The target is a GNAT family acetyltransferase from Actinomycetaceae: MAIKIVNEASKVVVDGMNRLLPQLSSSATSMSEEDVARFLEQPSTTLFVYTPDDDPDNILGMLTLVVFEIPTGIRAWVEDVVVAEETRGQGAGRQLVDASVEYAHKIGAKTVDLTSRPTREAANRLYRRTGFEQRETNVYRYNC

The starting binder is a nanobody, numbered sequentially along its chain: EVQLVESGGGLVQAGGSLRLSCVASGITFSNYFMAWYRQPPGNERDWVATIGSGLKAYADSVKGRFTVSRDNAKNTLYLQMNSLEPEDTATYYCWDPKNDIWGQGTLVTVSS

Modelled complex:
């Protein structure tokens, strides 16, 4: 099993992402190759994928990392972590998270943040095992 | 075919200055982040500086002495190193994080 950074849209990448997107949101619509290319060209966004070593066209998980600058330094956020149902329990989530944290660290980001609903017990165990600490802070949302 | 090539290293006395360059070839120099690392003799690579679209970040050990900059039209990343100390002796590497491409390195030796 291997973790890779994806920098270019391809049929393999587009199909893989579209297989996984419904697990993130029931209202997710398919992305075109042009949509994926535009997504991948964003300077602050890095897509990590999880594939079998013997079948690199079979994308079984993905993670989006956002690394950005603010006046107080470089920060990173983990978004849209998903692992194919048939692969769950095989360490894919941990490998995706570990790779993203290492990447953020190597760029010089001071922290990597994420949010996770309290009811997502398996995800929350994963984040604690990979070194995340629960913060005492408020998260506010404004619906536009 | 895609390469990053560092240059500008050499021998300099403590208190001196050097300017390192890293030229990209075979790729459009459009990546959001570029970084400098250094590897002191017998040690692991240490982060030195990162440049994004508008903000620069530095390791505590080089703040105020080193300045990272870039010229996208020339596909070149720079590191201006001032007030050099013997502890700055290392092979300096540029790194393209998103493509995971490293240069071959340029040696900087700071004598006391």
């Amino acid at each position: 099993m291997a973790i890779k950074i994806v920098n270019e849209a391809s049929k393999v990448v587009v199909d893989g992402m579209n297989r996984l997107l419904p697990q993130l949101s029931s209202s997710a619509t398919s992305m075109s190759e042009e949509d994926v290319a535009r997504f991948l060209e964003q300077p602050s966004t890095t897509l990590f994928v999880y594939t079998p070593d013997d079948d690199p066209d079979n994308i079984l998980g993905m993670l989006t990392l956002v690394v950005f600058e603010i006046p107080t330094g470089i920060r990173a956020w983990v978004e849209d972590v998903v692992v194919a149902e048939e692969t769950r329990g095989q360490g894919a989530g941990r490998q995706l998270v570990d790779a993203s944290v290492e990447y953020a660290h190597k760029i010089g980001a001071k922290t990597v943040d994420l949010t996770s609903r309290p009811t997502r017990e398996a995800a929350n165990r994963l984040y604690r095992r990979t070194g995340f600490e629960q913060r005492e802070t408020n998260v506010y949302r404004y619906n536009c | 075919e895609v390469q990053l090539v560092e240059s500008g290293g050499g021998l300099v006395q403590a208190g001196g200055s050097l300017r390192l360059s890293c030229v990209a070839s075979g790729i459009t120099f459009s990546n959001y982040f570029m970084a400098w690392y250094r590897q002191p003799p017998g040690n692991e690579r240490d982060w030195v500086a990162t440049i994004g679209s508008g903000l620069k970040a530095y390791a505590d050990s080089v703040k105020g002495r080193f300045t990272v900059s870039r010229d996208n039209a020339k596909n070149t990343l720079y590191l201006q190193m001032n007030s050099l100390e013997p502890e700055d002796t290392a092979t300096y590497y540029c790194w393209d994080p998103k493509n995971d491409i490293w240069g071959q390195g340029t040696l900087v030796t700071v004598s006391s």

None of these binders has been made or tested, so all structures and outcomes are computed predictions.

## Candidate 1: Leu55Asn/Pro97Ile

Problem: Is the Leu55Asn/Pro97Ile variant worse at binding the target than the starting design?

Solution: Yes, it is predicted to be worse, and we keep the starting design. There, Leu55 in CDR2 rests against target Glu69 and Gly73, and Pro97 in CDR3 against target Tyr103 and Ile107. The variant cannot be placed reliably on the target, so lost packing is only a guess, and neither substitution can be blamed alone.

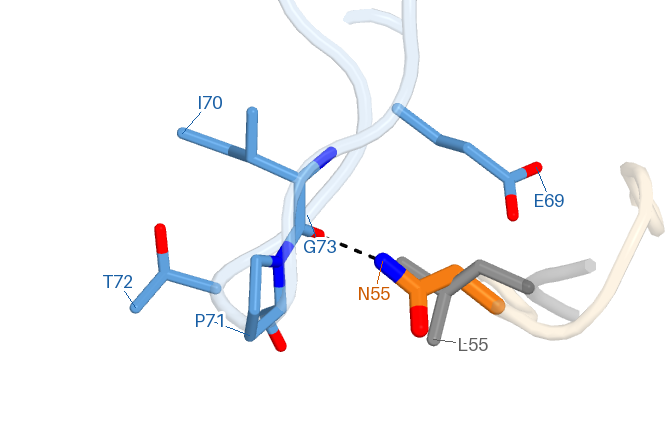
Leu55Asn near target Glu69 to Gly73, with the old side chain gray, the new one orange and target residues blue. These views use one predicted model apiece and draw its polar contacts as dashes; only those that persist from model to model count as bonds in the text.

## Candidate 2: Tyr32Phe/Asn99Arg

Problem: Does Tyr32Phe/Asn99Arg compromise recognition of the target?

Solution: No, predicted recognition improves, and both substitutions carry forward. In CDR1, Phe32 still leans on target Pro43 but gives up tyrosine's contacts with Ser44 and Glu69, including a hydrogen bond to the latter. In CDR3, Arg99 only grazes target Asn7, to which asparagine forms a hydrogen bond. These losses do not explain the gain, and we cannot credit either substitution separately.

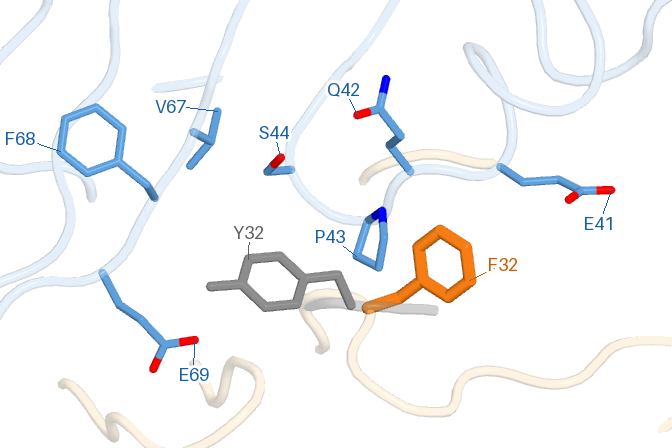
Tyr32Phe with target Pro43, Ser44 and Glu69.

## Candidate 3: Phe33Tyr

Problem: Should we consider Phe33Tyr a downgrade from the best design so far?

Solution: No, it is essentially a lateral move in the predictions, and Phe33 stays. This CDR1 ring sits among the target's hydrophobic Val67, Phe68, Ile74 and Ile107. Tyrosine instead lies against Val67 and Glu69, hydrogen bonding to Glu69 and the Val67 backbone. The polar gains may simply offset the lost hydrophobic packing.

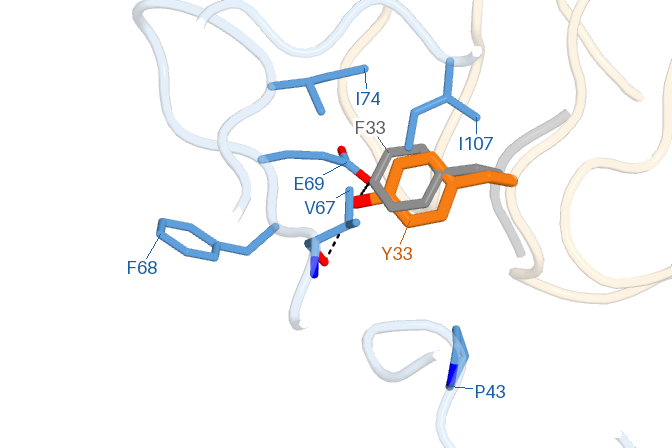
Phe33Tyr among target Val67, Phe68, Glu69, Ile74 and Ile107.

## Candidate 4: Gly54Val

Problem: How does Gly54Val change binding to the target?

Solution: It boosts predicted binding, so we adopt it. With either residue, this CDR2 position makes a backbone hydrogen bond to Glu69, on a target strand. Elsewhere, binder Phe33 loses touch with target Phe68, and binder Ala57 with target Ile74. The contacts do not account for the improvement, though valine may steady a loop that glycine leaves flexible.

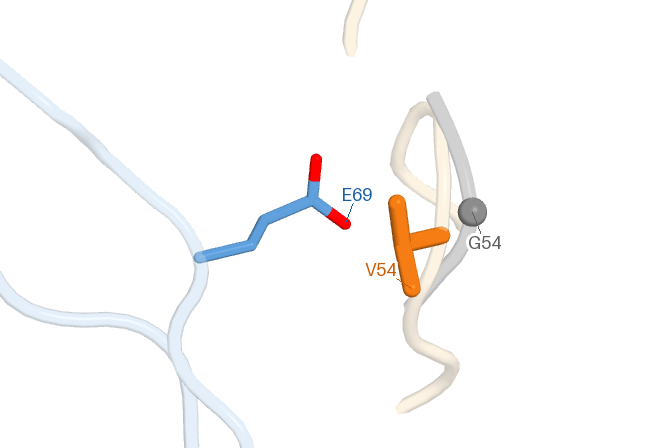
Gly54Val beside target Glu69.

## Candidate 5: Leu55Thr

Problem: How does Leu55Thr alter the way the binder recognises the target?

Solution: Predicted recognition is essentially unchanged, and Leu55 remains. Threonine preserves leucine's backbone hydrogen bond to target Glu69 and its packing against Glu69 and Gly73, while adding a side-chain bond to Glu69. That bond perhaps only repays the cost of drawing polar groups out of water.

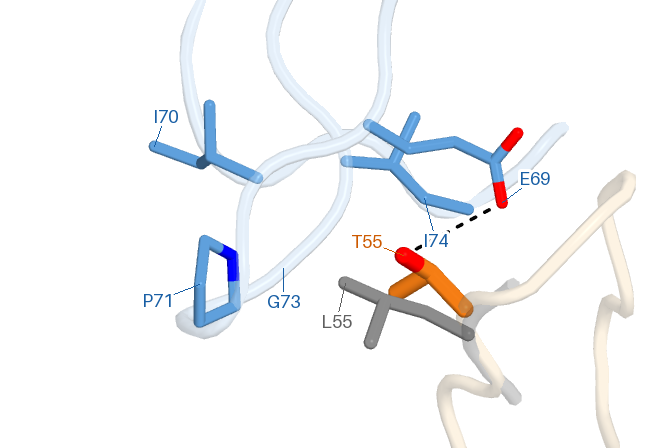
Leu55Thr with target Glu69, Ile70, Pro71 and Gly73.

## Candidate 6: Lys98Phe

Problem: Is the Lys98Phe variant worse at binding than the best design so far?

Solution: Yes, it is predicted to be far worse, and we discard it. Lys98 in CDR3 hydrogen bonds to the backbone of target Leu40, Gln42 and Thr45, while its own backbone bonds to target Asn7 and Tyr103. Lysine's ammonium group suits a cluster of carbonyl oxygens, which a phenyl ring cannot satisfy. This probably explains the loss, although the variant yields no trustworthy structure of the complex.

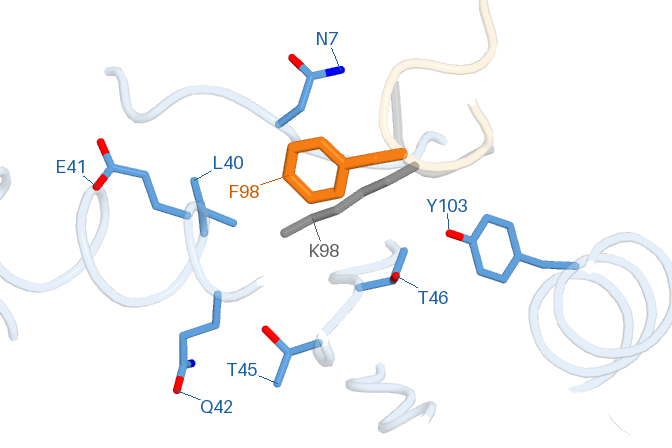
Lys98Phe with target Asn7, Leu40, Gln42, Thr45 and Tyr103.

## Candidate 7: Lys98Ile

Problem: Does Lys98Ile compromise recognition of the target?

Solution: Yes, predicted recognition is severely compromised, so Lys98 stays. Isoleucine's side chain cannot replace lysine's hydrogen bonds to the target backbone, and the binder's placement is again uncertain. With both an aromatic and a smaller aliphatic residue faring badly, the site seems to need lysine's reach and charged tip.

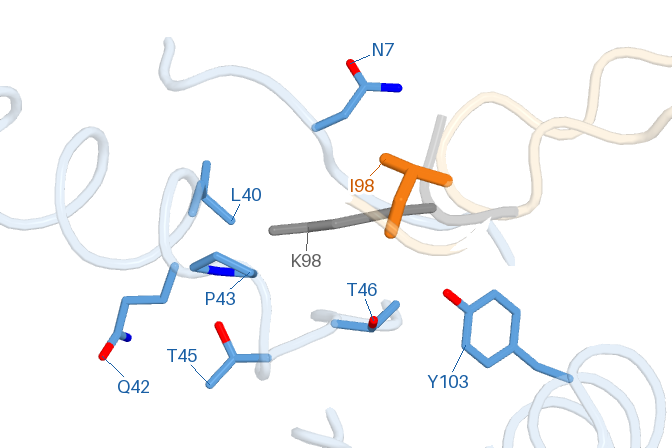
Lys98Ile with target Leu40, Gln42 and Thr45.

## Candidate 8: Leu55Ile

Problem: Would you call Leu55Ile a downgrade from the best design so far?

Solution: No, it is a predicted upgrade, and it carries forward. Ile55 retains leucine's contacts with target Glu69 and Gly73 and also reaches Ile70 and Pro71, where the strand runs into a loop. Binder Phe33 regains its contact with target Phe68 as well. Isoleucine branches closer to the backbone than leucine, a shape that appears to fit this surface more closely.

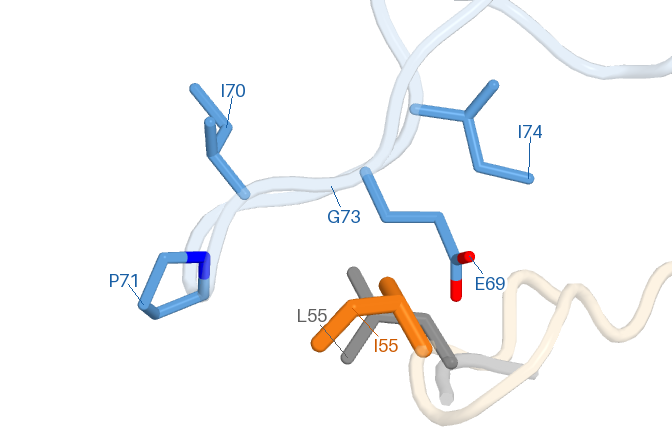
Leu55Ile with target Glu69, Ile70, Pro71 and Gly73.

## Candidate 9: Phe33Tyr

Problem: With Val54 and Ile55 now in the binder, what does Phe33Tyr do to binding?

Solution: It leaves predicted binding about as it is, and we retain Phe33. Tyrosine hydrogen bonds to the backbone of target Val67 and Phe68 and stays against Val67, Glu69 and Ile74, but no longer packs against Phe68 or Ile107. Trading hydrophobic contact for polar bonds again looks like an even exchange.

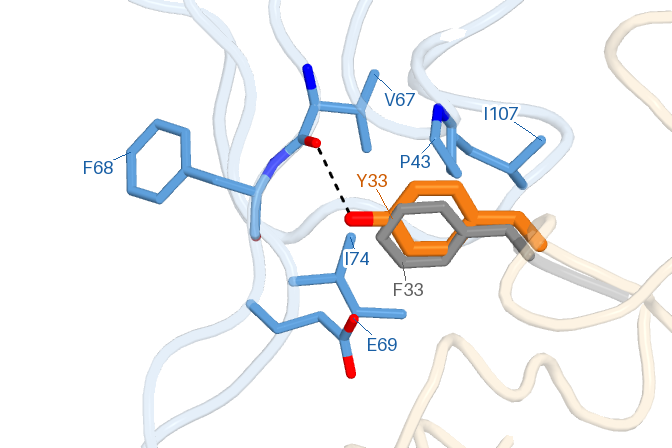
Phe33Tyr with target Val67, Phe68, Glu69, Ile74 and Ile107.

## Candidate 10: Ser53Pro

Problem: How does Ser53Pro alter recognition of the target?

Solution: Predicted recognition worsens sharply, so Ser53 stays. This CDR2 serine hydrogen bonds to target Glu69 through both backbone and side chain, whereas proline merely rests against it. Binder Phe33 also loses target Phe68, and binder Ile55 loses target Ile70. Proline has neither a hydroxyl nor a backbone NH, so the missing bonds are a likely cause, and its ring may also distort the loop.

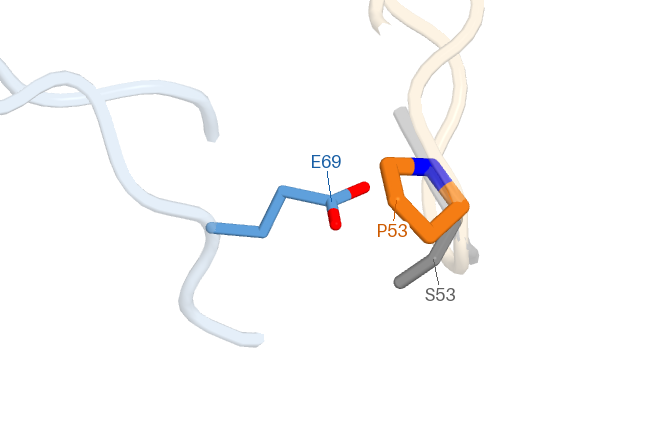
Ser53Pro beside target Glu69.

## Candidate 11: Phe32Leu

Problem: Does the Phe32Leu variant bind less well than the best design so far?

Solution: Yes, its computed binding is far worse, and we set it aside. Leucine keeps the ring's contact with target Pro43 and adds Ser44, while binder Lys98 loses its backbone hydrogen bond to target Tyr103. These modest shifts offer no clear explanation for so large a drop.

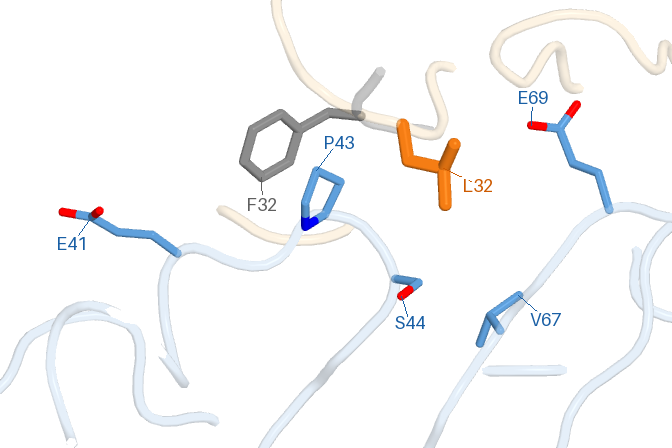
Phe32Leu with target Pro43, Ser44 and Glu69.

## Candidate 12: Phe32Lys

Problem: Does Phe32Lys compromise recognition of the target?

Solution: No, predicted recognition is largely unaffected, though without a gain we keep Phe32. Lysine only brushes target Pro43, binder Phe33 loses target Phe68, and binder Lys98 again loses its bond to target Tyr103. Neither that bond nor close packing against Pro43 therefore seems essential, which leaves leucine's result unexplained.

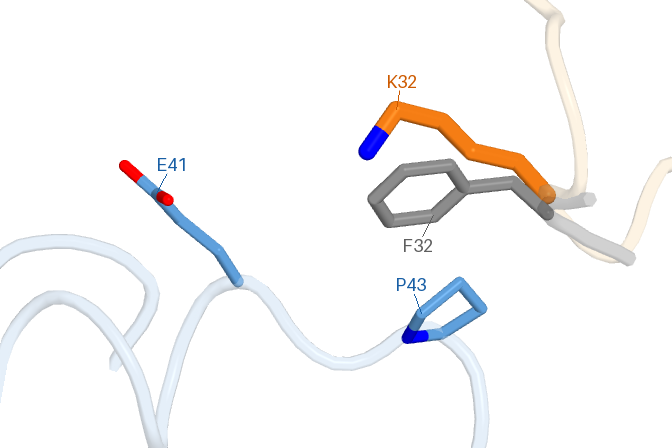
Phe32Lys with target Glu41 and Pro43.

## Candidate 13: Ser30Lys/Ser53Pro

Problem: Should Ser30Lys/Ser53Pro count as a downgrade from the best design so far?

Solution: Yes, it is a large predicted downgrade, and neither substitution is kept. Position 30 in CDR1 makes no lasting target contact as serine or lysine. Pro53 forfeits serine's hydrogen bonds to target Glu69 and hardly meets it. Binder Val54 now packs against that glutamate, and binder Ile55 exchanges target Ile70 for Ile74. Since Ser53Pro alone is far worse too, proline is the likely cause.

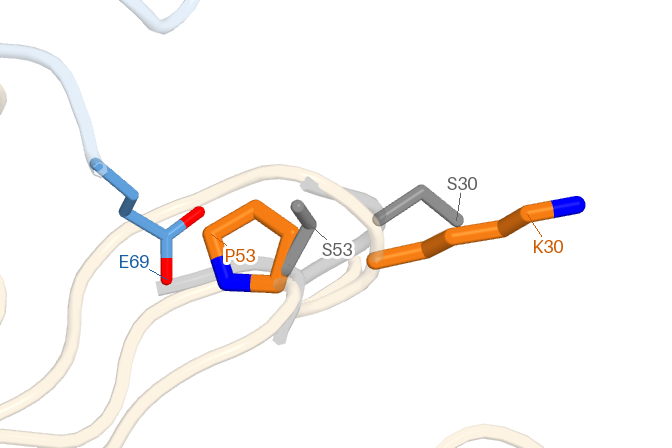
Ser30Lys/Ser53Pro with target Glu69.

## Candidate 14: Ser53Tyr

Problem: Briefly, how does Ser53Tyr change binding to the target?

Solution: It greatly erodes predicted binding, and we keep serine. Tyrosine preserves the backbone hydrogen bond to target Glu69 but loses the side-chain bond, presumably because its hydroxyl sits too far out on a bulky ring. Together with proline, this suggests that the position needs a small side chain able to donate a hydrogen bond.

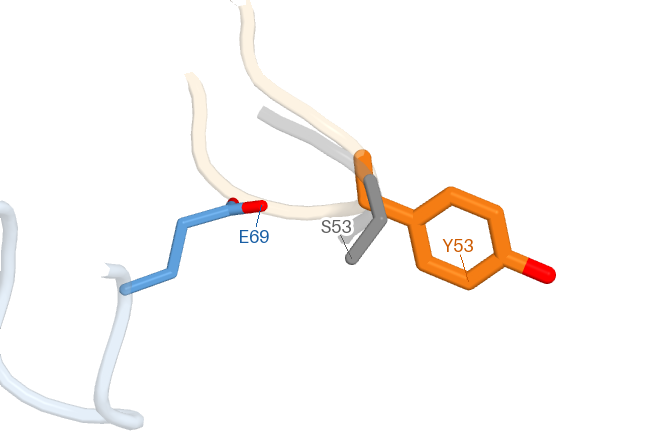
Ser53Tyr beside target Glu69.

## Candidate 15: Arg99Asp

Problem: How does Arg99Asp alter the way the binder recognises the target?

Solution: Modelled recognition becomes much worse, so Arg99 remains. Both residues make only glancing contact with target Asn7. Binder Lys98 loses its backbone bond to target Tyr103, but Phe32Lys tolerates the same loss. The contacts thus explain little, and we can only suspect that negative charge is unwelcome here.

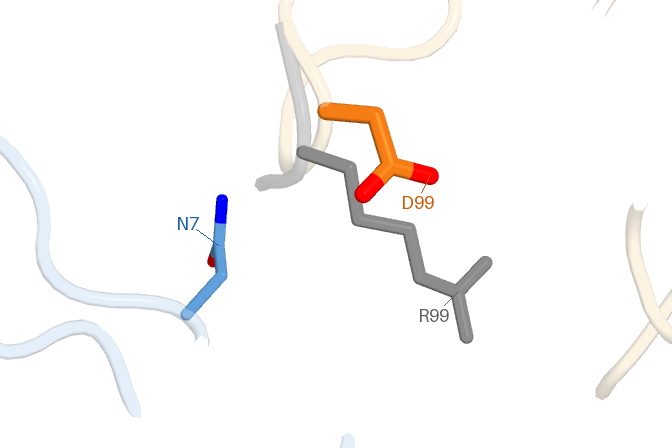
Arg99Asp beside target Asn7.

## What the target asks of a binder

The best design overall carries Tyr32Phe/Gly54Val/Leu55Ile/Asn99Arg: EVQLVESGGGLVQAGGSLRLSCVASGITFSNFFMAWYRQPPGNERDWVATIGSVIKAYADSVKGRFTVSRDNAKNTLYLQMNSLEPEDTATYYCWDPKRDIWGQGTLVTVSS

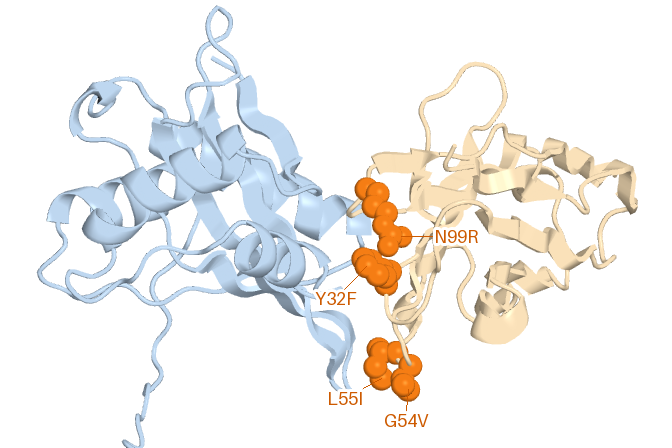
The whole final complex, with the target pale blue, the binder pale orange and side chains that differ from the start as orange spheres.

This design is predicted to bind far better than the start, with moderate confidence in its modelled interface. Binder Tyr37, Trp47, Thr50, Trp95 and Pro97 cover the target's helical Tyr103, Lys106 and Ile107 and the adjoining Gly108, though none is varied on its own.

The predictions favor two polar anchors on the binder: lysine at 98, reaching the backbone of target Leu40, Gln42 and Thr45, and serine at 53, bonding to target Glu69. Beside the serine, they prefer valine to glycine at 54, and isoleucine at 55 to fit against target Ile70 and Pro71. At binder position 33, phenylalanine and tyrosine serve about equally on the patch around target Val67 and Ile74. Binder Phe32 and Arg99 are favored as a pair, with lysine tolerated at 32.

The same predictions argue against hydrophobic replacements at binder position 98, proline or tyrosine at 53, leucine at 32, aspartate at 99, and the combination Leu55Asn/Pro97Ile. Extra hydrogen bonds at 33 or 55 bring no expected gain, so the favored course is to preserve the polar anchors and refine the shape of the side chains around them.